A histidine near the N terminus marked the binding site on the target, a DUF736 domain-containing protein from Alphaproteobacteria. The binder was a nanobody, numbered here sequentially rather than by an antibody scheme. All structures and binding outcomes were computed, not measured.

Target: MAHIGIFKRKNDGYKGAIRTLALDREIDIIPAVKSDAENAPDYRVLSGEVEIGAGWKRTGERAGDYVALVIDDPSFAYPIRANLFHLERDSDIFHLSWTRPSRRQT

Starting nanobody: QVQLQESGGGLVQAGGSLRLSCAASGTIGRISYMGWYRQAPGKERELVAGITQYGQTYYADSVKGRFTISRDNAKNTVYLQMNSLKPEDTAVYYCAVALDTGGPPDPGYLYWGQGTQVTVSS

Predicted complex (target, then binder):
Amino acid sequence: MAHIGIFKRKNDGYKGAIRTLALDREIDIIPAVKSDAENAPDYRVLSGEVEIGAGWKRTGERAGDYVALVIDDPSFAYPIRANLFHLERDSDIFHLSWTRPSRRQT
Amino acid sequence: QVQLQESGGGLVQAGGSLRLSCAASGTIGRISYMGWYRQAPGKERELVAGITQYGQTYYADSVKGRFTISRDNAKNTVYLQMNSLKPEDTAVYYCAVALDTGGPPDPGYLYWGQGTQVTVSS
């Protein structure tokens, strides 16, 4: 699992950056507009003014609360799926972790 | 297994500088994140600075502009250059690392050093 970002809580969302060998982008994660749609995202993911993805609140037994992100762009061969979580209890700092998918779904 | 050895702490006058080092050893994989934390008497441990495997950095607001984190991947070592030190920087400083394992994230994901005392006198 690679650490591809560090984020700070900002208002009701998160602000930080994604940094990999190929990417270096500032990212804003902001609350989504409330929707009754099934599986509607909880967050929108932006780079500058461009919306590049979405996020969903999740709860893991060991991880506690975290945010699952999906980020996509025509330059990507596949969407980037990553999780935003605490490593340190009682911190407003969140870490974005990426894991290569083991197999394609849907 | 990971062992962490902090060094570089000590007593310094206000306005002075110190450089902390933390070397990771043992049976370790790739280190995905390294950070410096501190705990003053009667306070909770706080993140001071962090650095990812890709060089993204974080600094607490109280230390921005004064402290610089860096890492030497060949030596599995993280450094904290502390300039313009203030009495309120007095604390035990701990290094911590996360490994790139593929395991789930949880509170036990970080490996911790034993700490080094930094004391800033006025």
């Amino acid at each position: 699992m690679a650490h591809i970002g560090i984020f700070k809580r900002k208002n009701d969302g998160y602000k930080g950056a994604i940094r990999t060998l190929a990417l270096d982008r500032e990212i804003d994660i902001i609350p989504a507009v409330k929707s009754d749609a099934e599986n509607a995202p909880d967050y929108r993911v932006l780079s500058g003014e461009v919306e590049i993805g979405a996020g969903w609140k999740r709860t893991g037994e060991r991880a506690g609360d975290y945010v699952a992100l999906v980020i996509d762009d025509p330059s990507f061969a596949y969407p980037i799926r990553a999780n935003l979580f605490h490593l340190e209890r009682d911190s407003d700092i969140f870490h974005l972790s990426w894991t290569r998918p083991s197999r394609r779904q849907t | 297994q990971v062992q962490l050895q902090e060094s570089g702490g000590g007593l310094v006058q206000a306005g002075g500088s110190l450089r902390l080092s933390c070397a990771a050893s043992g049976t370790i994989g790739r280190i995905s994140y390294m950070g410096w934390y501190r705990q003053a008497p009667g306070k909770e441990r706080e993140l001071v600075a962090g650095i990812t495997q890709y060089g993204q950095t974080y600094y607490a607001d109280s230390v921005k502009g004064r402290f610089t984190i860096s890492r030497d991947n060949a030596k599995n070592t993280v450094y904290l250059q502390m300039n313009s030190l203030k009495p309120e920087d007095t604390a035990v400083y701990y290094c911590a690392v996360a490994l790139d394992t593929g395991g789930p994230p949880d509170p036990g994901y970080l490996y911790w050093g034993q700490g080094t005392q930094v004391t800033v006198s006025s």

The histidine, H3, lay in a strand facing the binder's CDR1 and CDR2. Below, edited positions are the binder's, and the residues they touched are the target's. The starting design served as the first lead.

## Mutant 1

The edits were Y to W at position 54, G to N at 103 and D to A at 106. Y54 in CDR2 had packed against I4, R19, T20 and L21; in CDR3, G103 grazed M1 and D106 met R62. Edited this way, the nanobody was predicted to bind far less strongly. No reliable pose emerged, though tryptophan may have crowded the tyrosine's site.

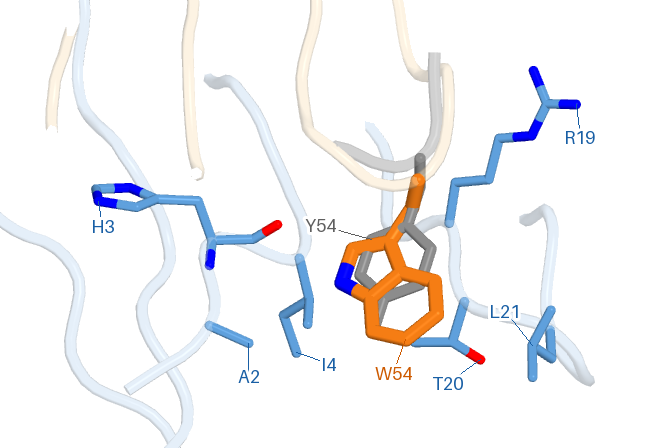
Y to W at 54 near target I4, R19 and L21, with the old side chain gray, the new orange and target residues blue. Here and below, any dashes link polar atoms that lie close in one sampled model; the description keeps to bonds found in a majority of the models.

## Mutant 2

This mutant combined Q to N at position 56, A to D at 98 and P to Y at 107. Q56 in CDR2 had hydrogen-bonded to the backbone of I6 and A17, while the other two, in CDR3, brushed L87. With these edits, the modelled grip was much worse. Placement was uncertain; the shorter asparagine perhaps could not reach that backbone.

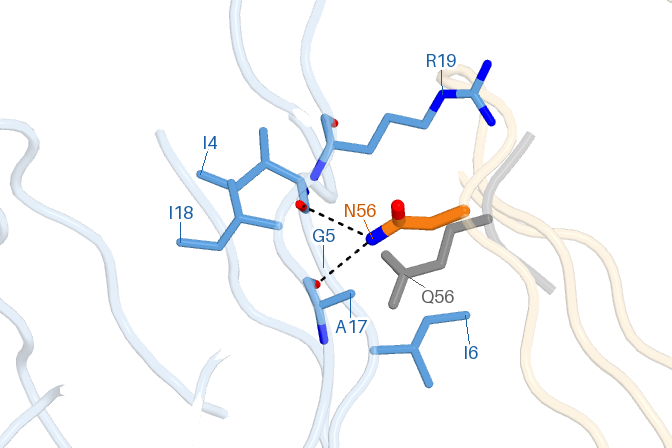
Q to N at 56, with target I6, A17 and R19.

## Mutant 3

Y to V at position 33 came with Y to E at 54 and G to Q at 103. Y33 in CDR1 had rested on H3 and H95, Y54 on R19 and its neighbours, and G103 lightly on M1. The edits yielded a far looser predicted binder, without a dependable pose. Removing two aromatic rings plausibly cost too much packing.

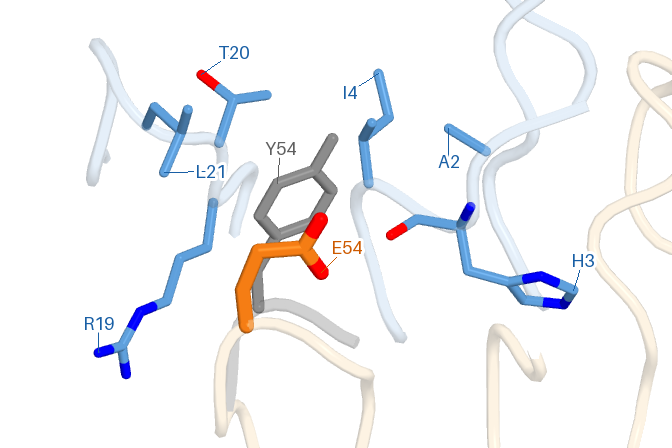
Y to E at 54, overlaid on the lead's pose near target R19 and L21.

## Mutant 4

The edits were S to H at position 32, P to F at 107 and L to I at 110. S32 in CDR1 had contacted H3, P107 skimmed R62, L87 and R89, and L110 in CDR3 leaned on L87. In the model, the edits appeared to impair binding severely. No trustworthy contacts were available to explain why.

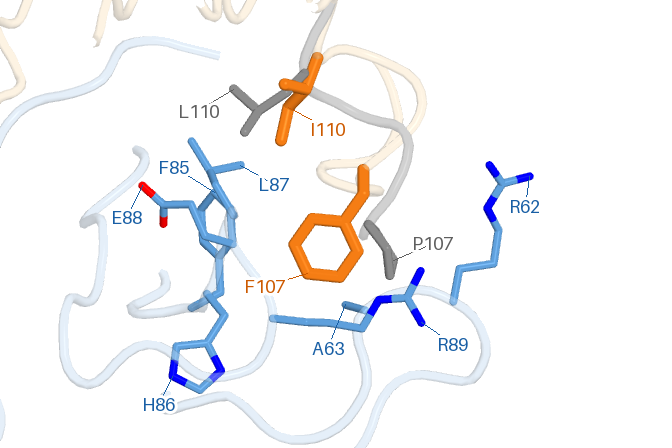
P to F at 107 and L to I at 110, overlaid on the lead's pose around target L87.

## Mutant 5

This mutant carried T to Y at position 52, Y to W at 58 and Y to I at 109. In CDR2, T52 had touched H3 and I6, and Y58 touched I6 and I93; Y109 in CDR3 met L87. Predicted binding afterwards was far weaker, and the pose unresolved. Two enlarged side chains may have competed for space around I6.

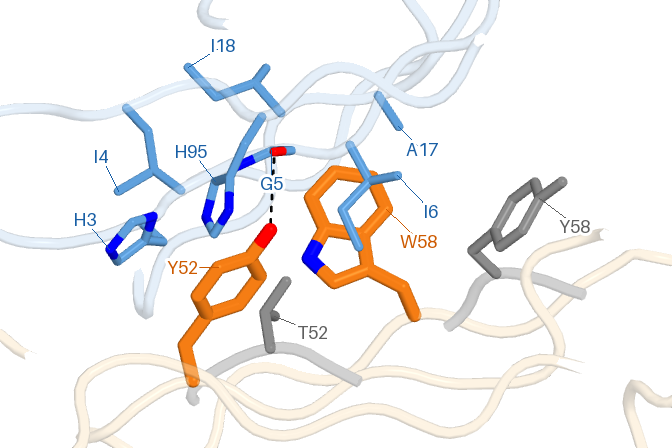
T to Y at 52 and Y to W at 58, near target H3 and I6.

## Mutant 6

Y to R at position 54 accompanied P to L at 105 and D to N at 106. Y54 had lain against R19, P105 in CDR3 against M1 and F85, and D106 against R62. So edited, the nanobody was expected to bind much less strongly. It found no convincing pose; a positive charge beside R19 could have contributed.

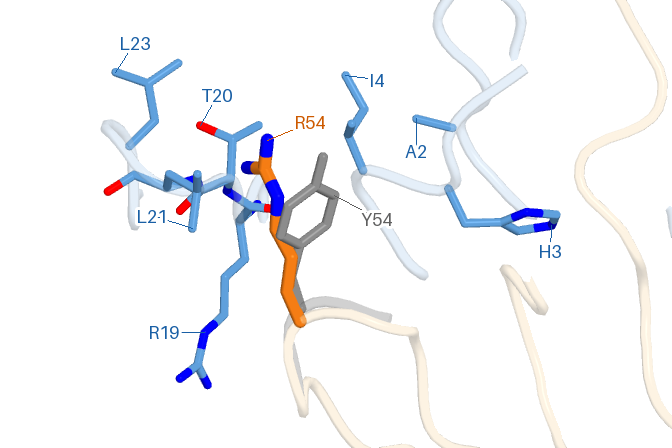
Y to R at 54, overlaid on the lead's pose by target R19 and L21.

## Mutant 7

The edits were S to A at position 32, Y to N at 33 and G to K at 50. S32 and Y33 had both contacted H3, and G50 in CDR2 grazed I6. With them, the predicted grip was far worse and the placement unreliable. Asparagine offered little to replace the ring, and lysine may have lacked room.

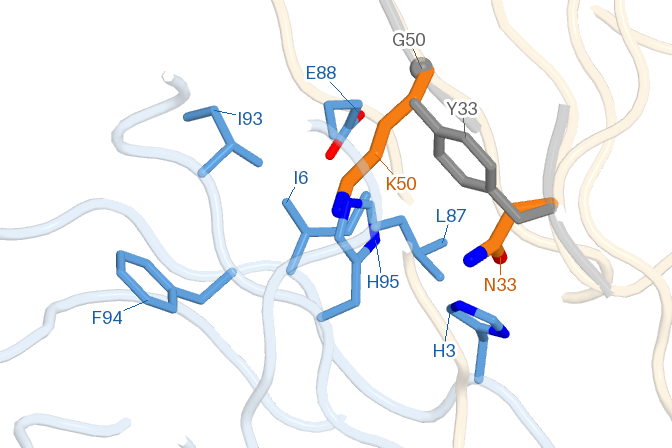
Y to N at 33 and G to K at 50, overlaid on the lead's pose near target H3, I6 and H95.

## Mutant 8

This mutant paired Y to K at position 33 with G to T at 50 and Q to E at 56. Y33 had met both histidines, G50 brushed I6, and Q56 bonded to the target's backbone. These edits yielded a much looser computed binder with no settled pose. Glutamate kept glutamine's length but lacked its hydrogen-bond donor, one possible cause.

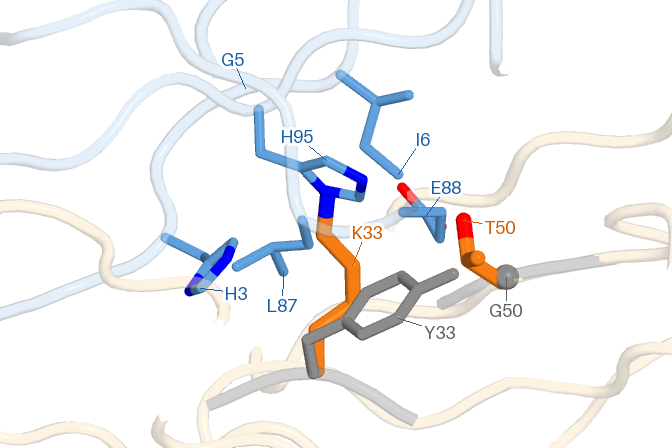
Y to K at 33 and G to T at 50, overlaid on the lead's pose by target H3, I6 and H95.

## Mutant 9

S to A at position 32 joined Y to L at 33 and T to L at 52. All three original residues had touched H3. The edits appeared to impair predicted binding heavily. No credible pose formed, perhaps because leucine could not mimic a flat ring against the histidines.

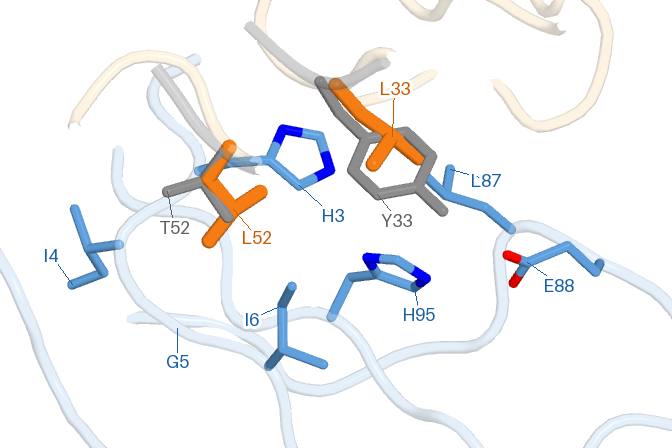
Y to L at 33 and T to L at 52, overlaid on the lead's pose around target H3 and H95.

## Mutant 10

The edits were Y to F at positions 54 and 58, and D to Y at 100. The tyrosines had packed on R19 and I6 respectively, and D100 in CDR3 hydrogen-bonded to the backbone of M1. Modelled binding afterwards was weaker, though the drop was smaller than in earlier mutants. The pose was uncertain; retaining both rings may have softened the loss.

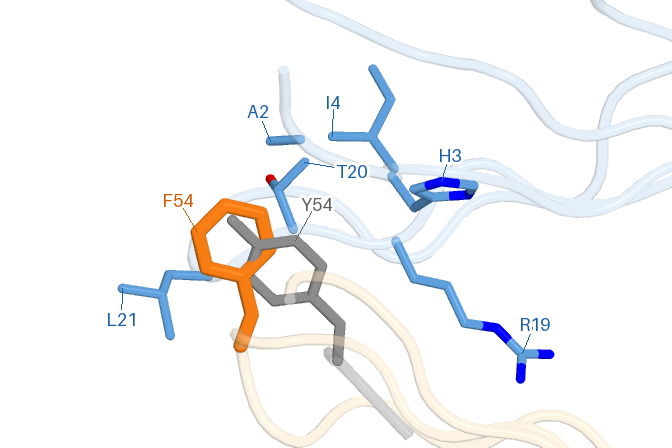
Y to F at 54, beside target R19, T20 and L21.

## Mutant 11

This mutant had Q to D at position 56, P to V at 105 and D to W at 106. Q56 had reached I6 and A17, P105 met M1 and F85, and D106 met R62. Thus edited, the nanobody was predicted to bind far less strongly, with no reliable placement. Aspartate gave up both length and a donor, a plausible liability.

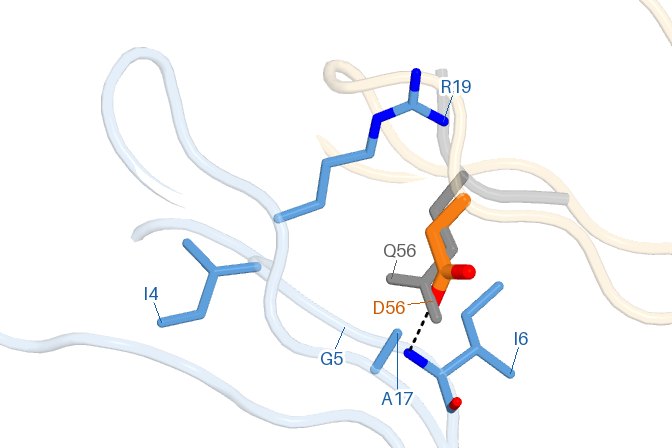
Q to D at 56, with target I6, A17 and R19.

## Mutant 12

Y to M at position 58 came with T to Y at 101 and G to I at 103. Y58 had covered I6 and I93, while the two CDR3 residues only skimmed M1. With these edits, the expected grip was much worse. Without a dependable pose, the cause stayed unclear.

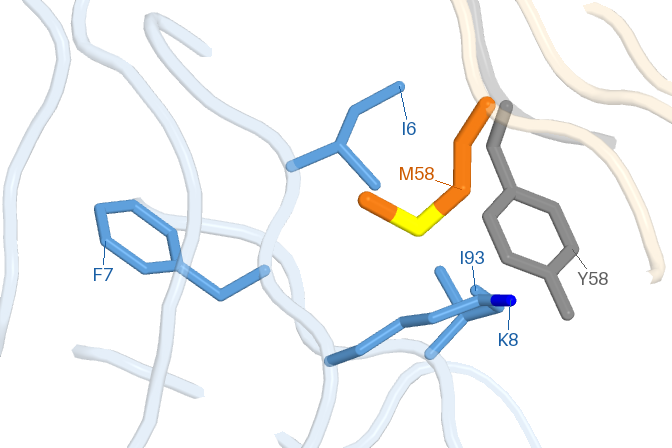
Y to M at 58, near target I6, K8 and I93.

## Mutant 13

The edits were S to R at position 32, G to L at 55 and Y to D at 58. S32 had touched H3, G55 in CDR2 grazed R19, and Y58 lay on I6 and I93. Together they yielded a far looser predicted binder whose pose was unresolved. Aspartate was probably a poor partner for two isoleucines.

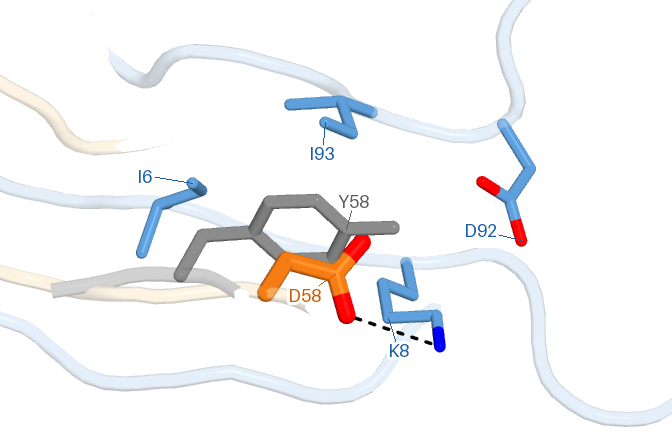
Y to D at 58, near target I6, D92 and I93.

## Mutant 14

This mutant combined S to Q at position 32, T to W at 52 and Y to L at 58. S32 and T52 had contacted H3, and T52 and Y58 contacted I6. The edits appeared to impair modelled binding greatly. No convincing pose emerged; added bulk beside H3 may have been responsible.

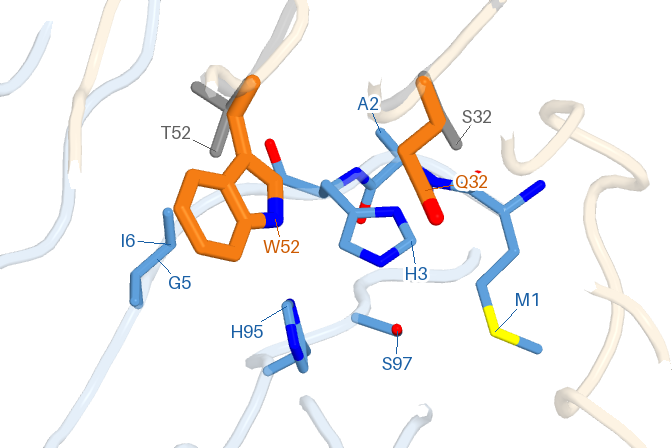
T to W at 52 and S to Q at 32, overlaid on the lead's pose around target H3 and I6.

## Mutant 15

The edits were Y to L at position 58, P to D at 105 and D to Y at 106. Y58 had packed on I6 and I93, P105 on M1 and F85, and D106 on R62. Predicted binding afterwards was stronger, and this mutant became the current lead.

L58 kept both isoleucine contacts and added F7 and K8, while the backbone of binder Y59 gained a hydrogen bond to K8. D105 only brushed R62 and A63, and Y106 lay against R62. Binder Y33 gained I93, though binder T52 and Q53 lost contacts with H3. The smaller leucine may have let CDR2 settle against the target's strand, but it had also been in mutant 14, and no edit could be credited alone.

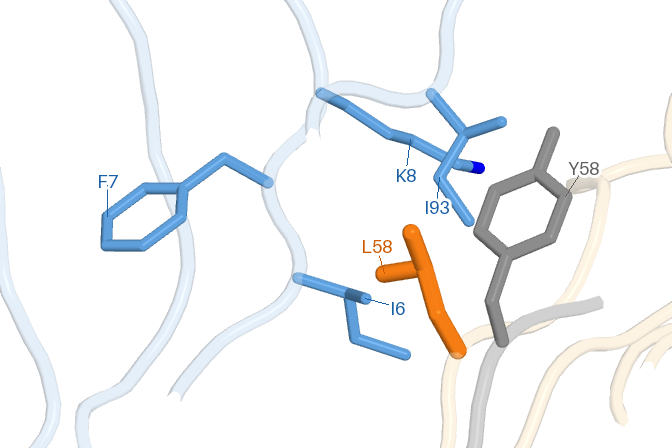
Y to L at 58, with target I6, F7, K8 and I93.

## Mutant 16

The current lead received S to G at position 32, A to L at 98 and P to D at 104. S32 had hydrogen-bonded to H3, A98 grazed H3 and L87, and the backbone of P104 in CDR3 bonded to N83. With these edits, the nanobody was predicted to bind more strongly, and all three were carried forward.

L98 packed on L87, and D104 kept the N83 bond while adding contact with T99. G32 scarcely reached H3, and binder Y54 lost I4. Fuller hydrophobic packing on L87 and the new T99 contact may have outweighed such losses.

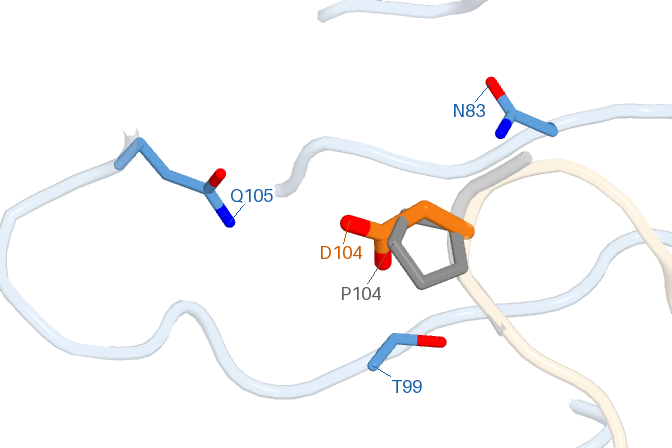
P to D at 104, with target N83 and T99.

## Mutant 17

The edits were G to S at position 32, T to M at 52 and D to H at 105. G32 had grazed H3, T52 packed on I6, and D105 brushed R62, A63 and F85. With them, the predicted grip was far worse than the current lead's.

S32 regained H3, M52 touched H3, G5 and I6, and H105 hydrogen-bonded to Y66, while binder Y33 lost I93. These mostly added contacts did not explain the drop. Every larger residue tried at 52 belonged to a losing mutant, hinting at limited room.

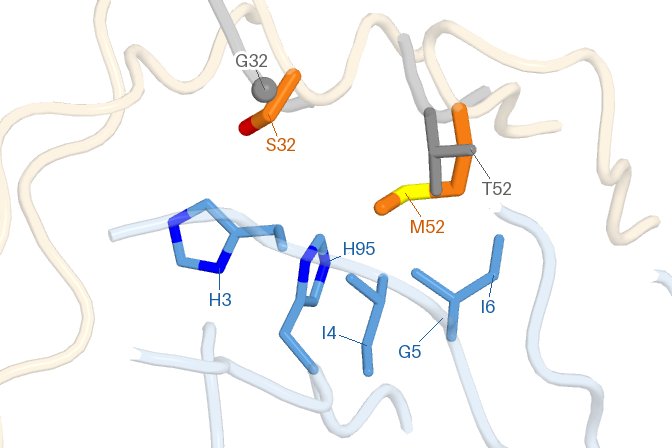
T to M at 52 and G to S at 32, near target H3, G5 and I6.

## What the target wanted

Mutant 16, which retained the edits of mutant 15, was the best overall. It was predicted to bind far better than the start, with moderate confidence in its interface.

Final nanobody: QVQLQESGGGLVQAGGSLRLSCAASGTIGRIGYMGWYRQAPGKERELVAGITQYGQTLYADSVKGRFTISRDNAKNTVYLQMNSLKPEDTAVYYCAVLLDTGGDDYPGYLYWGQGTQVTVSS

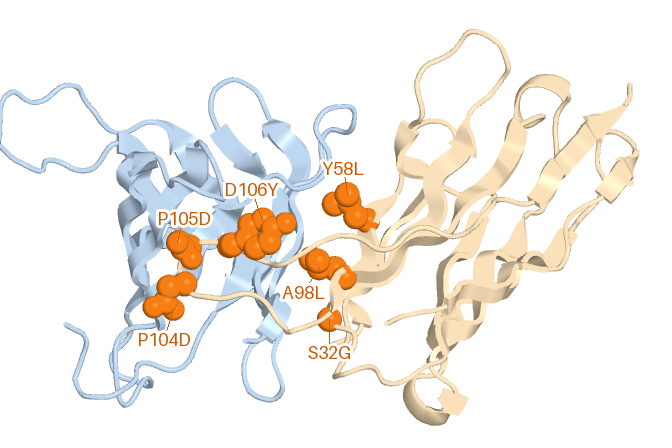
The final complex, with the target pale blue, the binder pale orange and side chains differing from the start as orange spheres.

Because edits always came in threes, the lessons for single positions remained inferences. The predictions favored tyrosine at binder position 33, against target H3, I6, I93 and H95, and at 54, against R19, T20 and L21. They favored glutamine at 56, able to reach and hydrogen-bond to the I6 backbone, and leucine at 58 along I6, F7 and K8. Binder D61, never edited, paired with target K8. In CDR3, the favored set put hydrophobic L98, P107 and L110 around target L87, D104 by N83 and T99, and Y106 on R62, alongside D105.

The predictions argued against replacing binder Y33, Y54 or Q56, against enlarging the small residues at 32, 50, 52 and 103, and against judging a design by added contacts alone.